# Changes to a minibinder against the hydrogenase maturation peptidase HycI

Target, HycI from Bacillota: MKVVNEFLNLLQGGNKIAFLGVGAPLRADDSIGLYIVSELEKKLKKDSKREYLFCLGELAPENFSGMIRRWSPSHVVIVDAAEIEGEPGSFSLIPSDKIEGASFSTHILPLKILVDYFKQTIGCQIIIVGVRPKLLEFAYPVTDKVKNAADQFICEICEKL

Starting minibinder: MEQLAYDVLRSIIREEHGADSLARVSEARLRRSVAEAGITESHDLAEIVRIGRRFALALVRAQ

Here is the predicted structure of the unmutated complex.
């Protein structure tokens, strides 16, 4: 996936990477950010060059803000469903100055506020991974199309990171 | 921190109490509430949200 190479370029020089999954766990593809971060926790190999922190923020990612700030990462990676261009399962890296132009998972706090907090208090690099959903209905699983795209992203990250 | 606390307060009023409730609270009252909240660089965002919820409820009920 082309997005994987872009993602890896943004992580160059990073030694402490916090992954923060956002989304509604019971609303089909709105849970895809949670799935991705959970699978990365299981599958990313530990090595001496990098440390990882994995946070399943669900609908209140701000609950991890203190933990992430105290851990003092070089990078925070936020993974969420987003109304980006392309077919369901499309991935995009969303620049922090374009957050307001994108529609993300429904939750009380816009992601911009969370990003501003991390920039203001840590000064780390922020990477926003958006995944185009197909279905957002309550009590449905992640759709096959979105899950298969996420599995490809996870596999490539685990191979190359 | 004051602008971030202000943004949090507005978001809570809009999302938990509705856009009409937000429209009824004056800018001056929002800014005064943020100043009274005593939010500093030592607060994490969860703490700011908790404080913001308390102030949001008070502001909405005063209308």
């Amino acid at each position: 996936m082309k997005v994987v190479n872009e993602f890896l370029n943004l992580l160059q020089g990073g030694n402490k990477i916090a992954f923060l999954g956002v989304g509604a766990p019971l609303r089909a593809d709105d849970s895809i950010g949670l799935y991705i971060v959970s699978e990365l926790e299981k599958k990313l190999k530990k090595d001496s060059k990098r440390e990882y922190l994995f946070c399943l923020g669900e609908l209140a990612p701000e609950n991890f803000s203190g933990m992430i700030r105290r851990w003092s990462p070089s990078h925070v990676v936020i993974v969420d469903a987003a109304e980006i261009e392309g077919e369901p399962g499309s991935f995009s890296l969303i620049p922090s100055d374009k957050i307001e132009g994108a529609s993300f998972s429904t939750h009380i706090l816009p992601l911009k506020i969370l990003v501003d907090y991390f920039k203001q208090t840590i000064g780390c690099q922020i990477i926003i991974v958006g995944v185009r959903p197909k279905l957002l209905e309550f009590a449905y699983p992640v759709t096959d199309k979105v899950k298969n795209a996420a599995d490809q992203f996870i596999c490539e990250i685990c191979e190359k990171l | 921190m004051e602008q971030l606390a202000y943004d949090v307060l507005r978001s809570i009023i809009r999302e938990e109490h509705g856009a009409d409730s937000l429209a009824r609270v004056s800018e001056a009252r929002l800014r005064r509430s943020v100043a009274e909240a005593g939010i500093t660089e030592s607060h994490d965002l969860a703490e700011i949200v908790r404080i913001g919820r308390r102030f949001a409820l008070a502001l909405v009920r005063a209308q």

All structures and outcomes were computed rather than measured, with each effect judged at the modelled binding interface.

## I12Y and A46F

The I12Y/A46F mutant was a far poorer predicted binder than the starting design, which remained the incumbent, or best design so far. Binder Ile12, in helix 1, had grazed target Ile108, and the backbone of binder Ala46, in helix 4, had hydrogen-bonded to target Ser65. The mutant could not be placed reliably, perhaps because one or both aromatic rings lacked room.

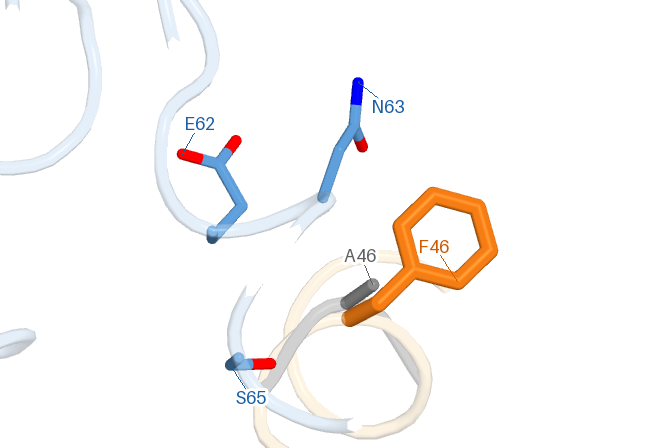
A46F near target Glu62, Asn63 and Ser65, with the old side chain gray, the new one orange and target residues blue. Throughout, dashed lines are the polar contacts of just the one model drawn; the text goes by what most predictions agree on, which may be fewer bonds.

## E41S and H43M

With E41S and H43M, predicted affinity rose, and this mutant became the incumbent. In the binder's loop, Ser41 gave up Glu41's backbone hydrogen bond to target Arg69, but neighboring Ser42 formed one. Met43 made a backbone hydrogen bond to target Tyr117, which His43 had only brushed. Binder Asp44 also gained salt bridges to target Arg69 and Arg70, suggesting that the loop had settled better against these positive charges. Neither change was tested alone.

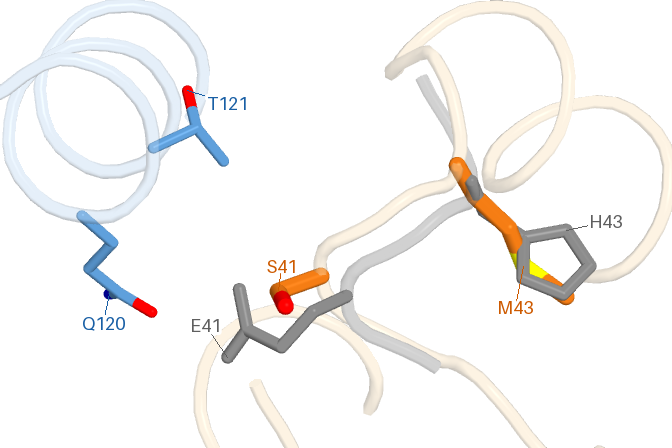
E41S and H43M with target Gln120 and Thr121.

## V8I and S11A

V8I with S11A was predicted to destabilize the complex. In binder helix 1, Ile8 lay against target Ile113, as valine had. Ala11 touched target Pro110 but, lacking a hydroxyl, lost serine's hydrogen bond to the backbone of target Ile108, a plausible cost.

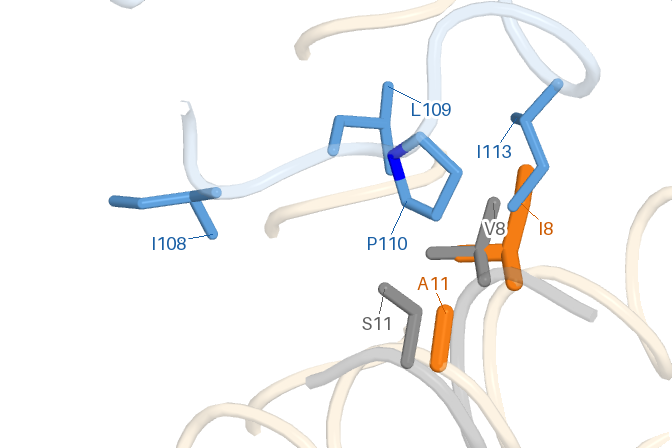
V8I and S11A with target Ile108, Leu109, Pro110 and Ile113.

## S11P and E15D

S11P and E15D brought a large predicted loss, and no dependable bound arrangement emerged. Binder Ser11 and Glu15 had both engaged target Ile108. Proline cannot donate a hydrogen bond and tends to distort helices, while aspartate has less reach than glutamate, so either could have contributed.

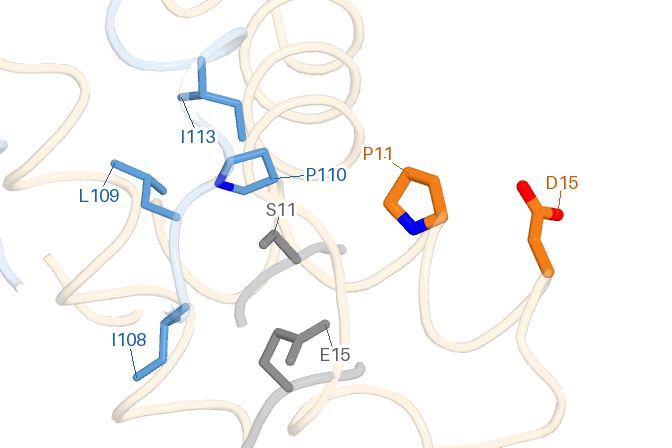
S11P and E15D, overlaid on the incumbent's pose, near target Ile108 to Pro110 and Ile113.

## V8I and S11Q

Pairing V8I with S11Q lowered predicted affinity. Binder Gln11 kept the hydrogen bond to target Ile108 and added packing against target Pro110 and Ile113, so that bond alone was not enough. Ile8 still met target Ile113, but binder Glu­tamine's extra length, or that of isoleucine, may have shifted helix 1, since binder Asp7 left target Ile113 and binder Leu4 left target Asp116.

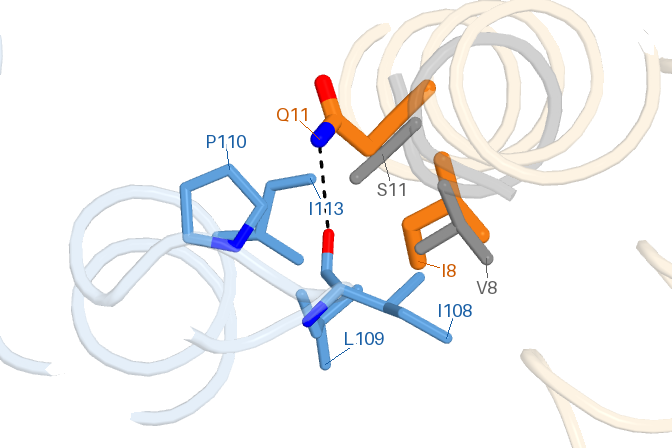
V8I and S11Q beside target Ile108 to Pro110 and Ile113.

## M1K and D7S

M1K with D7S was predicted to destabilize the complex severely. Binder Met1 had rested on target Tyr117, whereas Lys1 found no lasting partner. Ser7 removed a negative charge close to target Asp116 but scarcely reached target Ile113, which binder Val8 also left. Lost packing probably outweighed any relief from repulsion.

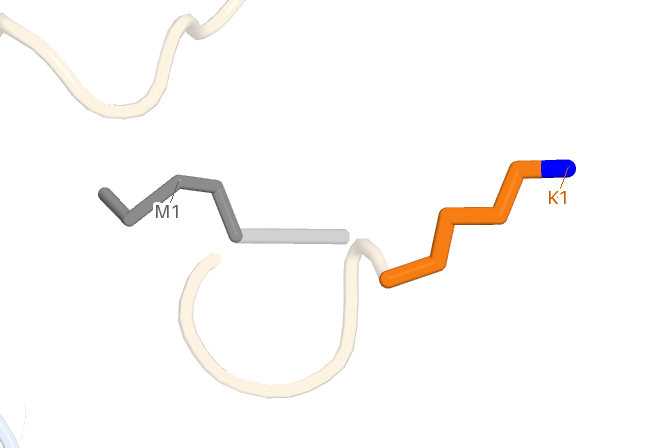
M1K, with the old binder overlaid on the new pose and no target residue near enough to draw.

## L4F and M43L

The L4F/M43L mutant was a poorer predicted binder. In helix 1, Phe4 kept leucine's contacts with target Asp116 and Tyr117 and added target Ile113 and Gln120, while Leu43 preserved the loop's backbone bond to target Tyr117. However, binder Met1, Asp7 and Ser11 lost their contacts, including the hydrogen bond to target Ile108. The larger ring may have displaced the helix.

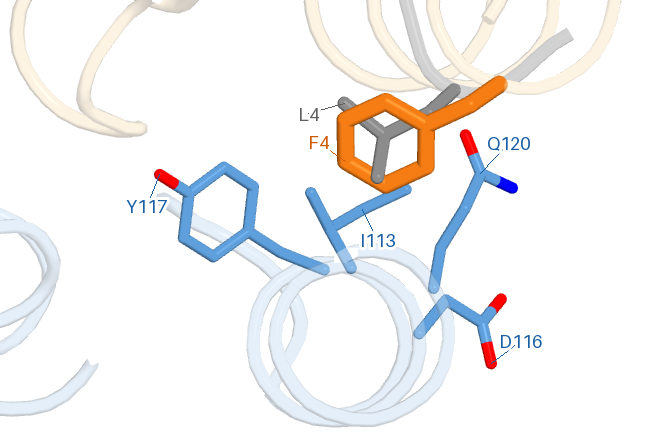
L4F among target Ile113, Asp116, Tyr117 and Gln120.

## E15M and A46S

E15M and A46S left predicted affinity essentially unchanged, and the incumbent was retained. Binder Met15 leaned on target Ile108 as glutamate had, suggesting that this contact needed no charge. The small Ser46 stayed against target Glu62, although the backbone bond to target Ser65 disappeared.

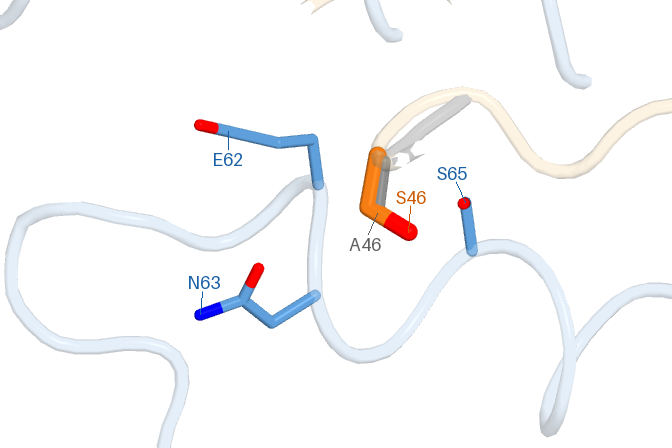
A46S near target Glu62, Asn63 and Ser65.

## S11I and L45M

Predicted affinity fell sharply with S11I and L45M. Binder Leu45, in helix 4, had nestled against target Glu62, Leu109, Leu114 and Tyr117. Met45 lost both target leucines, and binder Val49 also left target Leu109. Ile11 traded serine's hydrogen bond for packing against target Pro110 and Ile113. Both the poorer hydrophobic fit and the missing bond probably mattered.

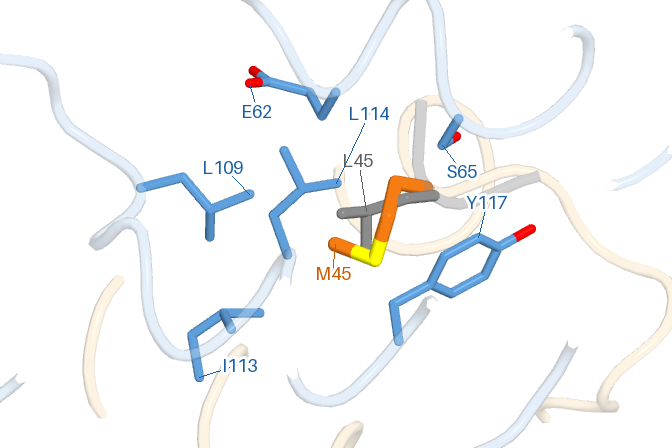
L45M with target Glu62, Ser65, Leu109, Ile113, Leu114 and Tyr117.

## A46K and R53E

A46K with R53E, both in binder helix 4, gave a predicted loss. Lys46 touched target Asn63 instead of pairing with the acidic target Glu62, and lost alanine's contacts with target Glu62 and Ser65, as though too long for the site. Glu53 lacked even the faint contact Arg53 had made with target Ile108.

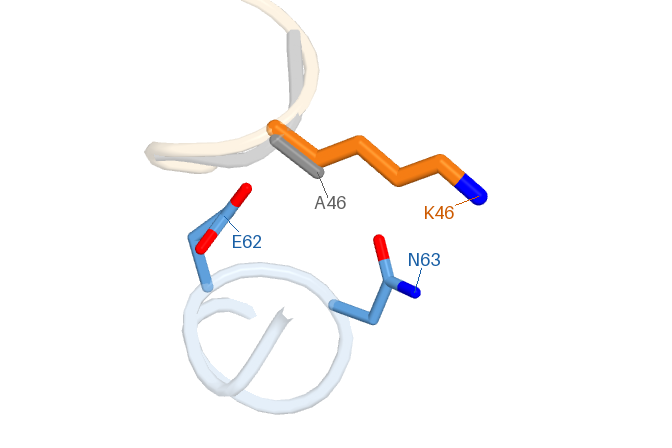
A46K near target Glu62 and Asn63.

## D7V and S11M

The D7V/S11M mutant was a much poorer predicted binder. Val7 maintained contact with target Ile113, and Met11 spread across target Ile108, Leu109 and Pro110 without serine's hydrogen bond. Binder Asp44 also lost its salt bridge to target Arg69, and binder Val49 left target Leu109. Added hydrophobic surface apparently did not compensate.

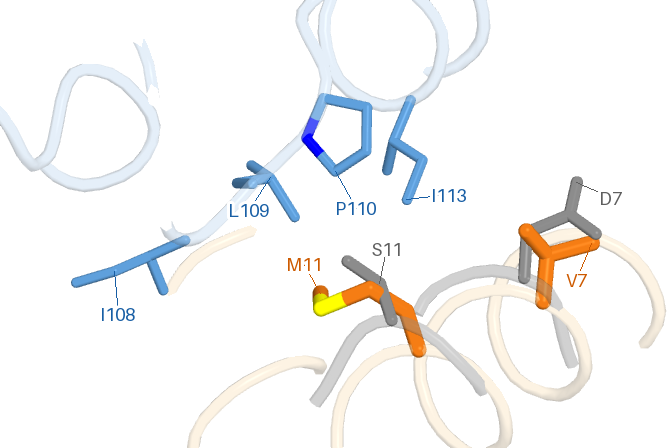
D7V and S11M with target Ile108 to Pro110 and Ile113.

## S42F and L45R

S42F and L45R caused a large predicted loss, with no trustworthy placement on the target. Binder Ser42 had bonded to target Arg69 through its backbone. Arg45 would have pushed a long, charged side chain toward target Leu109 and Leu114, a likely mismatch, though the bulk of Phe42 could also have interfered.

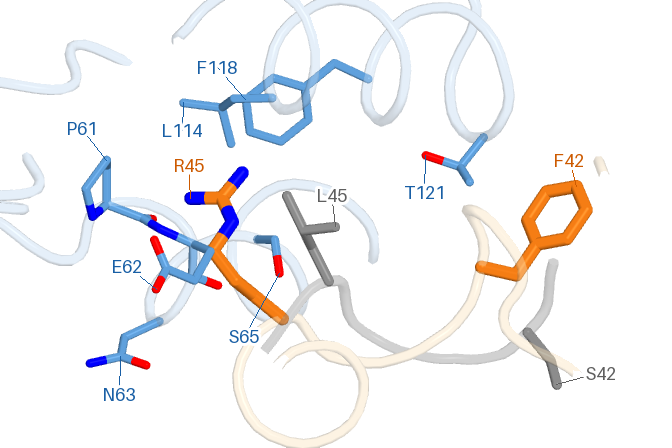
S42F and L45R, overlaid on the incumbent's pose, near target Glu62, Ser65, Leu114 and Phe118.

## I12Y and L45F

I12Y with L45F was predicted to destabilize the complex greatly, and the binder's position was uncertain. Phe45 remained hydrophobic but may have been too broad for the space leucine filled between target Leu109, Leu114 and Tyr117. Tyr12 had appeared in an earlier mutant that could not be placed, so it was equally suspect.

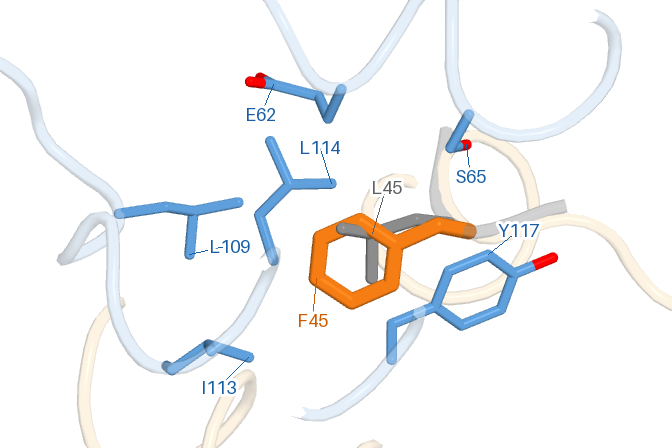
L45F among target Glu62, Leu109, Leu114 and Tyr117.

## V8I and R14M

With V8I and R14M, predicted affinity fell steeply. Ile8 kept valine's contact with target Ile113, while Met14 lost arginine's light touch on target Pro110. Binder Met1, Asp7 and Ser11 lost their contacts too. Every mutant carrying Ile8 had fared worse, hinting that extra bulk there unsettled helix 1, but the change was never isolated.

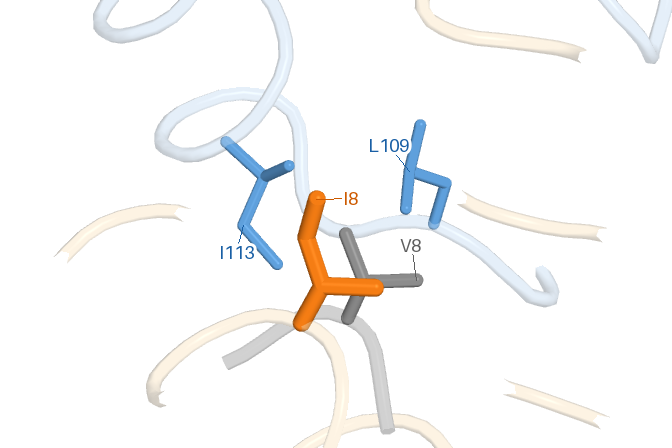
V8I beside target Leu109 and Ile113.

## M43Y and L45V

M43Y and L45V produced a predicted loss. Tyr43 retained the backbone bond to target Tyr117, but the shorter Val45 no longer reached target Leu109 or Leu114, probably leaving that hydrophobic patch underfilled. Binder Ser42 and Asp44 also lost their links to target Arg69.

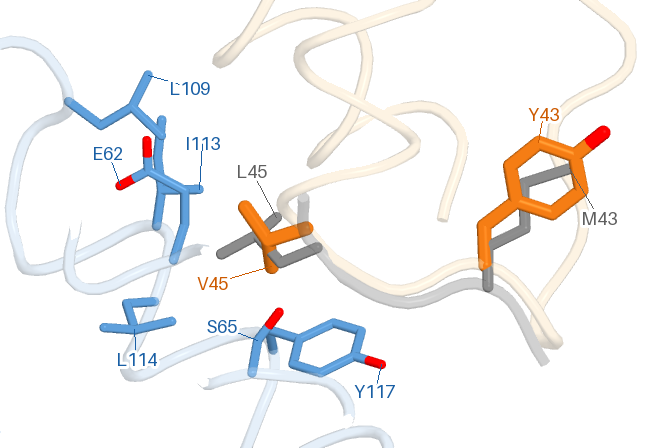
M43Y and L45V with target Glu62, Leu109, Leu114 and Tyr117.

## L4R and A46M

The L4R/A46M mutant was a far poorer predicted binder and had no credible binding arrangement. Arginine might have paired with target Asp116, but it replaced a leucine that also lay against target Tyr117. Met46 may have crowded the space beside target Glu62 and Ser65, consistent with the earlier phenylalanine and lysine mutants.

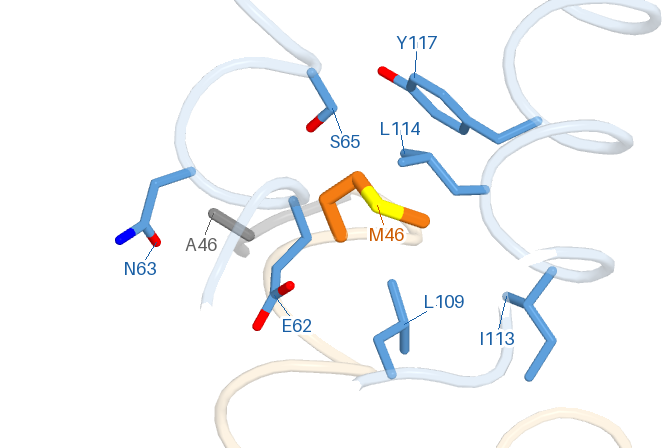
A46M near target Glu62, Asn63, Ser65 and Leu109.

## D7E and V8T

D7E with V8T was predicted to stabilize the complex, and this mutant became the incumbent. Glu7 stayed against target Ile113, and its longer side chain apparently carried the negative charge clear of target Asp116. Thr8 only skimmed target Leu109 and Ile113, while binder Leu4 gained contact with target Ile113. Binder Ser42 and Asp44 lost their links to target Arg69, so the contacts explained the gain only partly, and neither change could be credited alone.

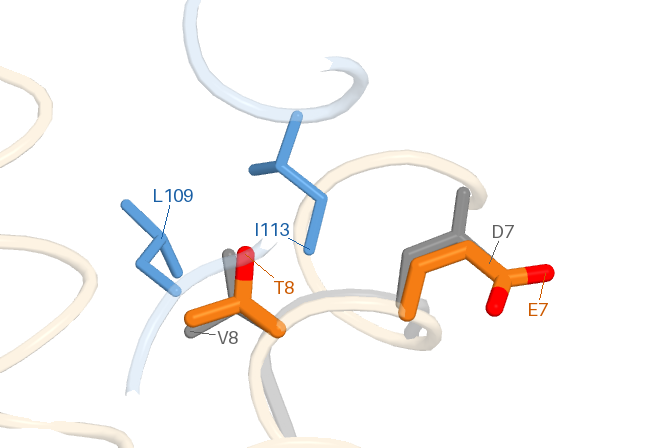
D7E and V8T with target Leu109 and Ile113.

## The resulting design

The best design carried D7E, V8T, E41S and H43M. It was a far better predicted binder than the starting design, with a confidently modelled interface.

Its sequence: MEQLAYETLRSIIREEHGADSLARVSEARLRRSVAEAGITSSMDLAEIVRIGRRFALALVRAQ

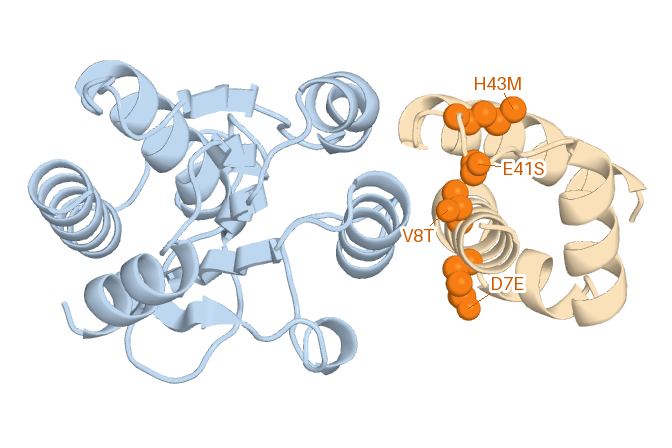
The final complex, with the target pale blue, the binder pale orange and side chains differing from the start as orange spheres.

## What HycI favored in a binder

Because all changes came in pairs, preferences at single positions were inferences. In helix 4, the predictions favored leucine at binder position 45, fitted against target Leu109, Ile113, Leu114 and Tyr117, with Val49 also covering target Leu109. Neighboring position 46 suited a small residue, alanine or serine, beside target Glu62.

In helix 1, they favored Leu4 against target Ile113, Asp116 and Tyr117, Glu7 paired with Thr8 near target Ile113, and a compact Ser11 hydrogen-bonded to the backbone of target Ile108. Position 15 tolerated glutamate or methionine against that same isoleucine. In the loop, they favored Ser41 and Met43, whose backbones bonded to target Arg69 and Tyr117, with an acidic Asp44 facing target Arg70.

The predictions disfavored mutants that replaced binder Ser11 or Leu45, put isoleucine at position 8, or introduced bulky side chains at 4, 12 or 46. Extra contacts at one position were a poor trade when established ones elsewhere were lost.